Nanobody variants against holo-[acyl-carrier-protein] synthase

The target is holo-[acyl-carrier-protein] synthase from Verrucomicrobiota.

Target sequence: MDAISLPFKGPVLGIGVDIVSVSRIRELIERQGERFLNRVYTKAELEYCSKFKDPSERFAARFAAKEAVAKAFSTGIGEHLNWTSVGVVSGERGQPEVELDEKGKLLLYQVGGEHVAISLSHTEDSAIAFAVVVG

Starting nanobody: EVQLVESGGGLVQPGRSLTLSCAASGFTVSTAFLGWYRQAPGKQRELVAAISRVNTYIADSVKGRFTISRDNAKNSIYLQMNSLRPEDTALYYCARFRRVGGMMTVDVWGQGTQVTVSS

All structures and binding outcomes here are computer predictions, not laboratory measurements.

The first trial is Arg99Asn, in the binder's CDR3 (numbering runs sequentially along each chain). Arg99 forms a hydrogen bond with the backbone of the target's Val111. The variant comes out far behind in the prediction, so the start remains the working design. No reliable complex is modelled, but asparagine is probably too short to reach the same backbone.

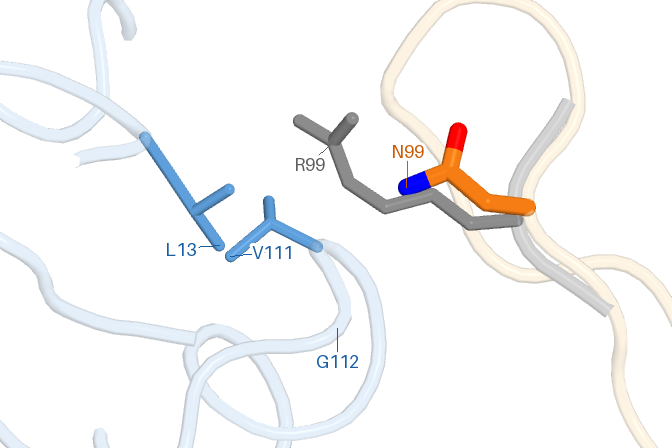
Arg99Asn, with the old side chain in gray, the new one in orange, and the target's Leu13, Val111 and Gly112 in blue. Throughout, dashed lines are the polar contacts of just the one model drawn; some don't hold up in repeat predictions, and the text doesn't count them.

Val106Pro alters a CDR3 residue that makes no consistent contact with the target. The predicted effect is positive, and the change enters the working design. Proline makes no consistent contact either, so any benefit is presumably indirect. Its ring restricts the backbone and may hold the loop in a useful shape.

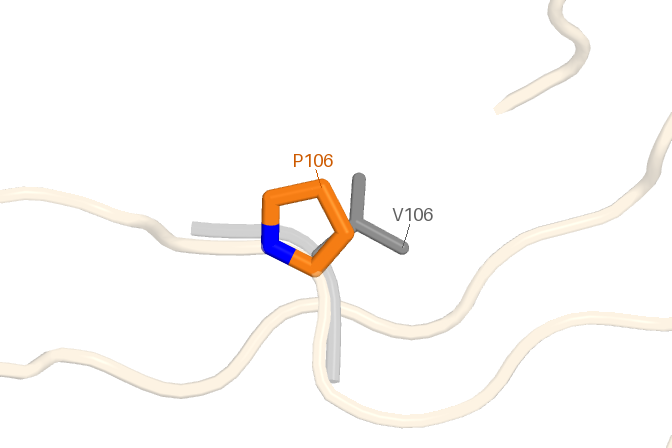
Val106Pro, with no target residue near enough to be drawn.

Met103Glu puts a negative charge in CDR3, where methionine rests against the target's Gln110. This is expected to hurt, and Met103 stays. Glutamate finds no lasting partner, perhaps because a charged group prefers water to packing. Elsewhere, the binder's Arg99 and Met104 gain contact with the target's Leu13 and Val111 respectively, while the backbone of binder Leu34 loses its hydrogen bond to target Tyr109.

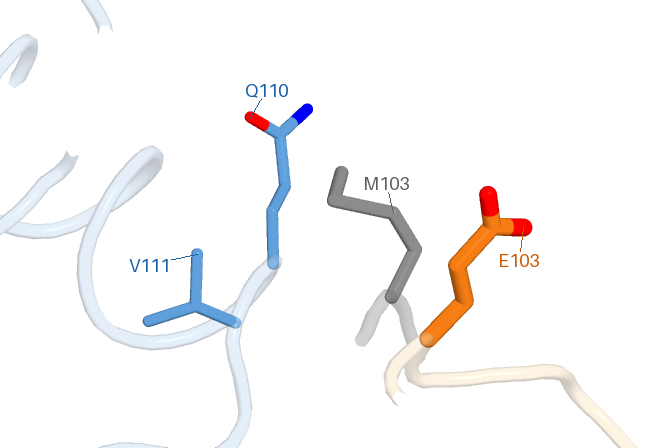
Met103Glu beside the target's Gln110 and Val111.

Phe33Tyr adds a hydroxyl to a CDR1 ring that lies against the target's Tyr109, Gly112 and Glu114. The variant is expected to be a weaker binder and is set aside. Yet tyrosine keeps that packing and adds hydrogen bonds to Glu114 and the Gly112 backbone. The binder's Arg53 also gains packing with target Glu114 and a hydrogen bond to the backbone of target Gly135. These contacts do not explain the loss, though the hydroxyl may cost more to remove from water than its new bonds repay.

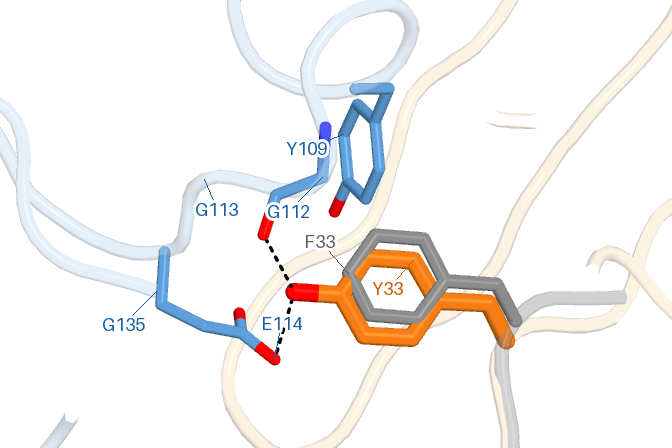
Phe33Tyr with the target's Tyr109, Gly112, Glu114 and Gly135.

Met104Ser shortens a CDR3 residue that nestles against the target's Gln110 and Gly112 and shares a backbone-to-backbone hydrogen bond with Gln110. The predicted effect is strongly negative, and methionine is retained. The binder can no longer be placed with confidence. Serine has the same backbone groups, which suggests that the methionine side chain is needed to seat this part of the loop.

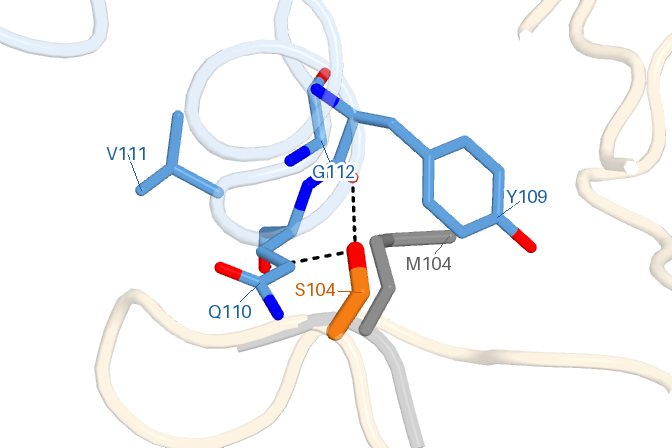
Met104Ser and the target's stretch from Tyr109 to Gly112.

Gly102Gln gives a side chain to a CDR3 position that only grazes the target's Gln110 and Val111. The prediction is essentially unchanged, and the working design keeps glycine. Glutamine remains just as peripheral, although the binder's Arg99 picks up contact with target Leu13. There seems to be room here, but little for glutamine to grip.

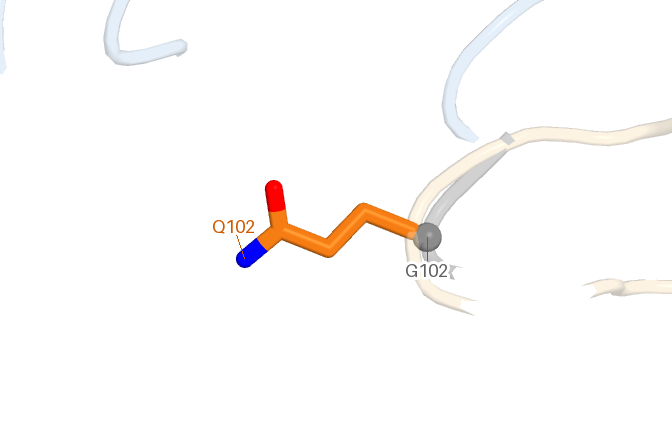
Gly102Gln, with no target residue within drawing range.

Phe33Met replaces the CDR1 ring that meets the target's Tyr109, Gly112 and Glu114 with a flexible nonpolar chain. It comes out behind in the prediction and is dropped. Methionine reaches Tyr109 and Gly112 but not Glu114. The binder's Arg53, Asp60 and Arg99 gain contacts with the target's Gly135, Glu102 and Leu13 respectively, but these apparently cannot make up for the fit of a flat, rigid ring.

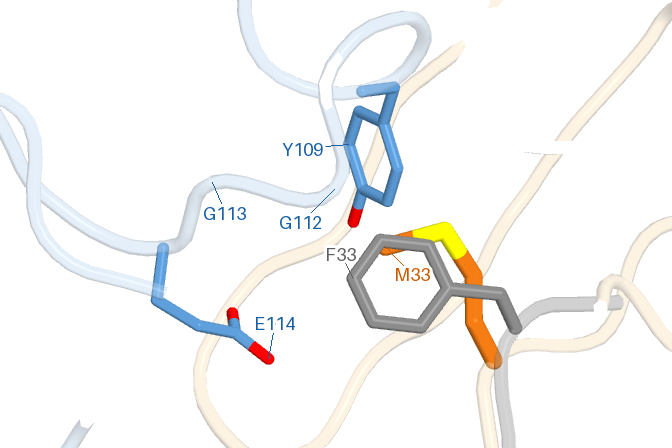
Phe33Met near the target's Tyr109, Gly112, Gly113 and Glu114.

In CDR2, Ile58Tyr enlarges a residue that lightly brushes the target's Glu102. The predicted effect is neutral, so isoleucine stays. Tyrosine has the same marginal contact, suggesting that its extra bulk lies mostly outside the interface.

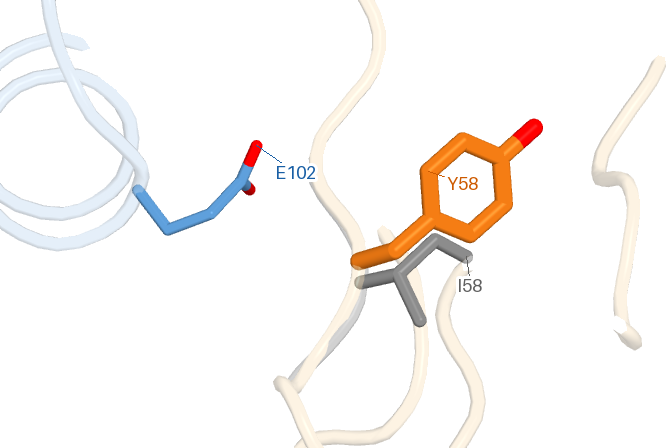
Ile58Tyr beside the target's Glu102.

Ser52Arg places a positive charge in CDR2, where serine donates a hydrogen bond to the target's Glu114. The variant is expected to be a much weaker binder and is not kept. It has no dependable modelled position on the target. Arginine could in principle pair with glutamate, but the binder's Arg53, Val54 and Asn55 already gather around Glu114, and a long side chain probably crowds them.

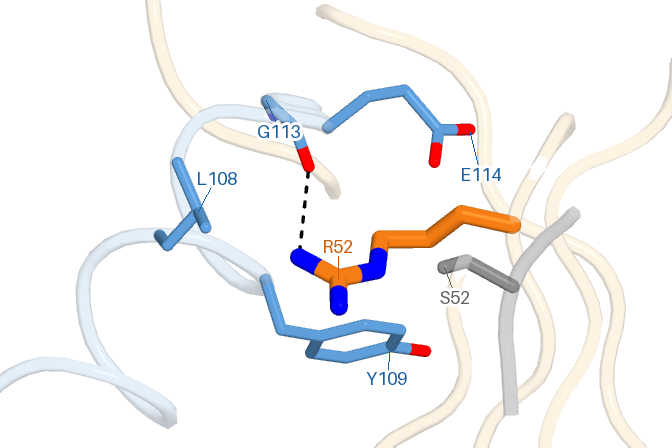
Ser52Arg with the target's Leu108, Tyr109, Gly113 and Glu114.

Arg99Val puts a small hydrophobic residue in place of the CDR3 arginine that bonds to the backbone of target Val111. This is expected to hurt badly, and arginine remains. As with asparagine, no trustworthy complex emerges. A polar and a nonpolar replacement fare alike, so the position likely needs arginine's combination of reach and hydrogen bond donors, and possibly its charge.

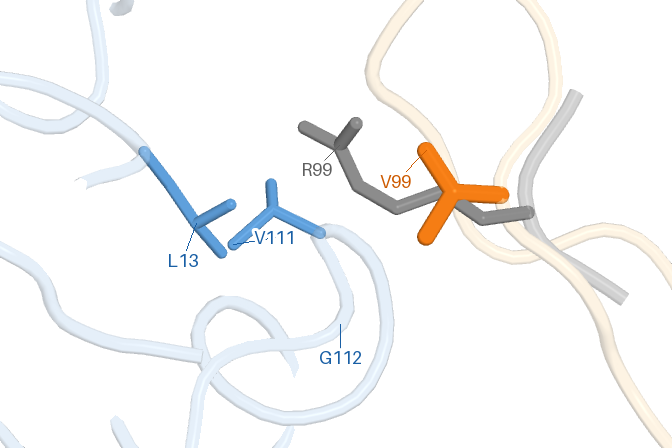
Arg99Val near the target's Leu13, Val111 and Gly112.

Met104Phe brings an aromatic ring to the CDR3 site that contacts the target's Gln110 and Gly112 and pairs with the Gln110 backbone. In the prediction it falls far behind the working design and is discarded. The modelled placement is too uncertain to give contacts. Together with the serine result, this suggests that hydrophobicity alone is insufficient and that methionine's slim, flexible shape matters.

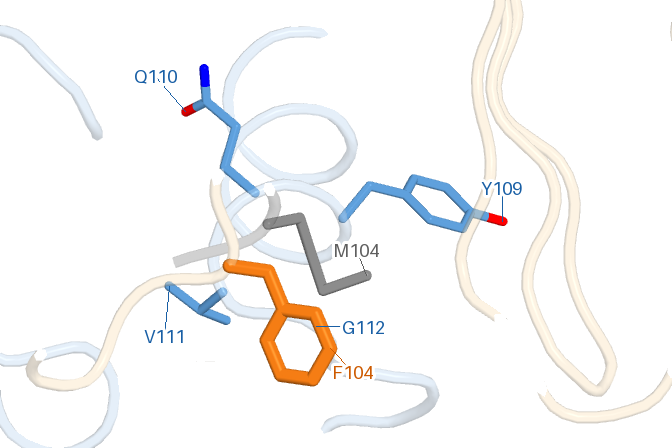
Met104Phe with the target's Tyr109, Gln110, Val111 and Gly112.

Tyr57Met exchanges a CDR2 ring that leans on Leu106 in a target helix. The predicted effect is negative, and tyrosine is kept. Methionine hardly reaches Leu106, although the binder's Arg53 gains a hydrogen bond to the backbone of target Gly135. The broad ring probably covers the leucine better than a narrow chain can.

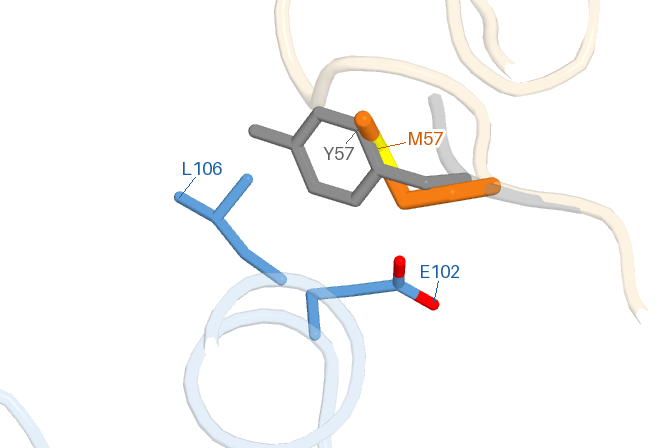
Tyr57Met beside the target's Glu102 and Leu106.

Phe97Ser puts a small polar residue in CDR3, where phenylalanine presses against the target's Tyr109. The variant comes out ahead in the prediction and becomes the working design, now carrying Phe97Ser+Val106Pro. Serine only skims Tyr109, and the backbone of binder Leu34 loses its hydrogen bond to that same residue. The contacts therefore do not account for the gain. One possibility is that removing the ring relieves crowding and lets nearby loops settle.

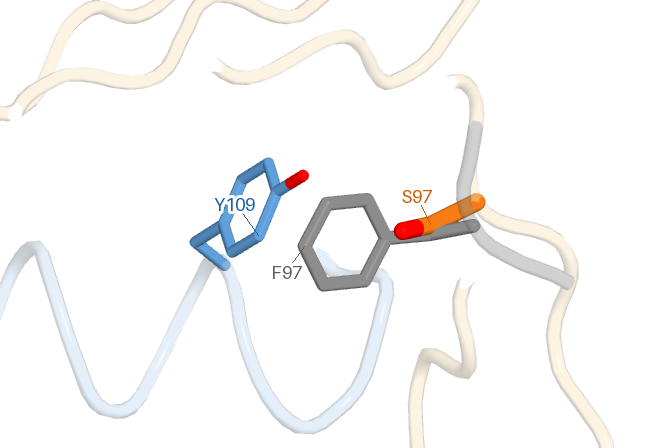
Phe97Ser next to the target's Tyr109.

Ile58Leu shifts the branch point of a CDR2 residue whose backbone now forms a hydrogen bond with the target's Glu102. The variant comes out about level in the prediction and is not adopted. Leucine keeps only a faint contact with Glu102, while the binder's Arg53 gains packing against target Glu114. Either the lost bond matters little or the two effects offset each other.

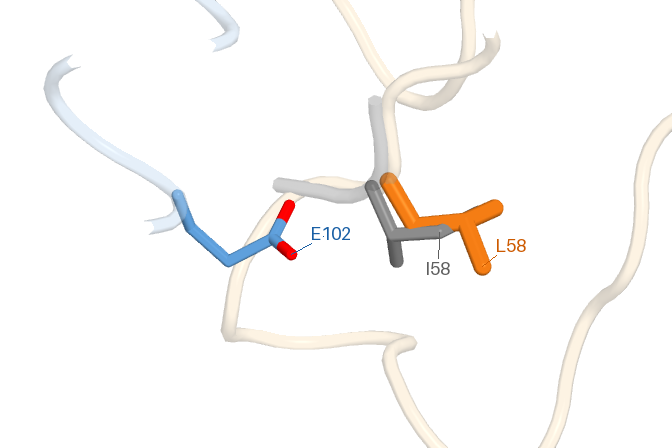
Ile58Leu next to the target's Glu102.

Phe33His sets a smaller, polar ring in the CDR1 position that covers the target's Tyr109, Gly112 and Glu114. The change is expected to hurt and is left out. Of those partners, histidine keeps only Tyr109. The binder's Arg53 gains contacts with target Glu114 and Gly135, while binder Asp60 comes near the similarly charged target Glu102. As with tyrosine, aromatic character alone seems insufficient, and charge repulsion may add to the cost.

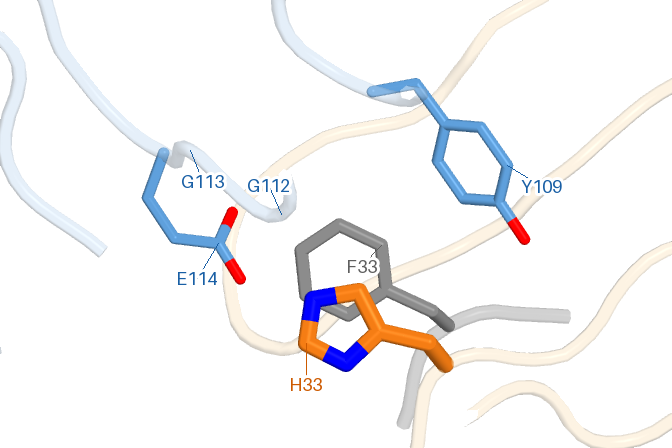
Phe33His with the target's Tyr109, Gly112, Gly113 and Glu114.

Phe33Met is next tried with Ser97 present in the binder, again replacing the ring that sits against the target's Tyr109, Gly112 and Glu114. A weaker binder is expected, and the working design stands. This time methionine retains those partners, and the binder's Arg53 adds packing with Glu114. Lost contacts cannot explain the result, which points instead to how well the side chain fits them.

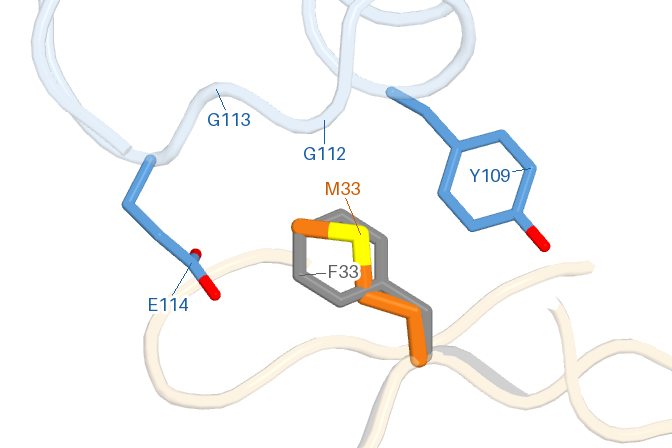
Phe33Met shown among the target's Tyr109, Gly112, Gly113 and Glu114.

Phe33Val substitutes a short, branched side chain for the same CDR1 ring, which spans the target's Tyr109, Gly112 and Glu114. It comes out behind in the prediction, so phenylalanine stays. Valine touches only Tyr109, and the binder's Asp60 again approaches the negative charge of target Glu102. Though nonpolar, valine is probably too small to cover this patch.

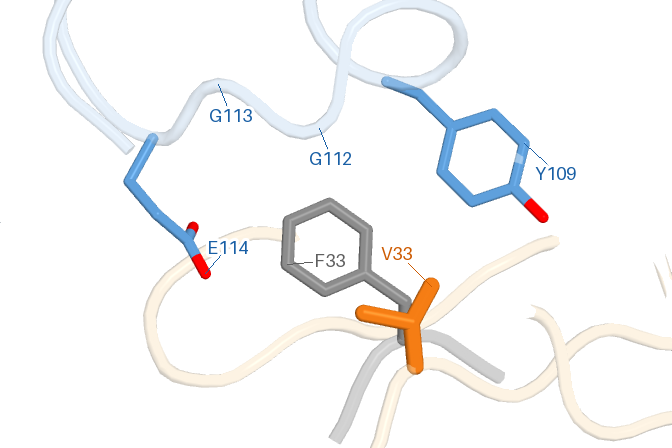
Phe33Val beside the target's Tyr109, Gly112, Gly113 and Glu114.

The best design overall is Phe97Ser+Val106Pro. It comes out far ahead of the start in the prediction, and its interface is modelled with moderate confidence.

Final nanobody: EVQLVESGGGLVQPGRSLTLSCAASGFTVSTAFLGWYRQAPGKQRELVAAISRVNTYIADSVKGRFTISRDNAKNSIYLQMNSLRPEDTALYYCARSRRVGGMMTPDVWGQGTQVTVSS

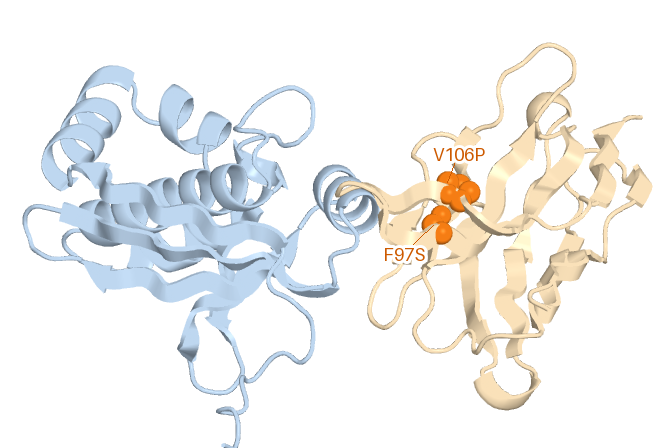
The whole final complex, with the target in pale blue, the binder in pale orange, and the binder's Ser97 and Pro106 side chains as orange spheres.

Against this target, the predictions favor a binder that engages the stretch from Glu102 to Glu114, including its exposed backbone. In CDR3, they favor a long hydrogen bond donor, Arg99, reaching the backbone of target Val111, and a flexible nonpolar chain, Met104, against target Gln110 and Gly112. In CDR2, they favor the small, polar Ser52, which joins Arg53, Val54 and Asn55 in hydrogen bonding to target Glu114. Every replacement tried at binder positions 52, 99 and 104 carries a large predicted cost.

Packing supports these anchors. The binder's Phe33 is preferred over tyrosine, histidine, methionine and valine against target Tyr109, Gly112 and Glu114. The ring of binder Tyr57 suits target Leu106, and the uncharged binder Met103 suits target Gln110. Framework Lys63 forms a modelled salt bridge with target Glu102, though no trial tests its value. Binder positions 58 and 102 tolerate the changes tried without benefiting from them.

The predicted gains come from a small serine at binder position 97 and a rigid proline at 106, neither of which makes much contact with the target. The predictions argue against shortening Arg99, shrinking Met104 or making it aromatic, putting a bulky side chain at binder position 52 or an acid at 103, and assuming that extra hydrogen bonds must make a better design.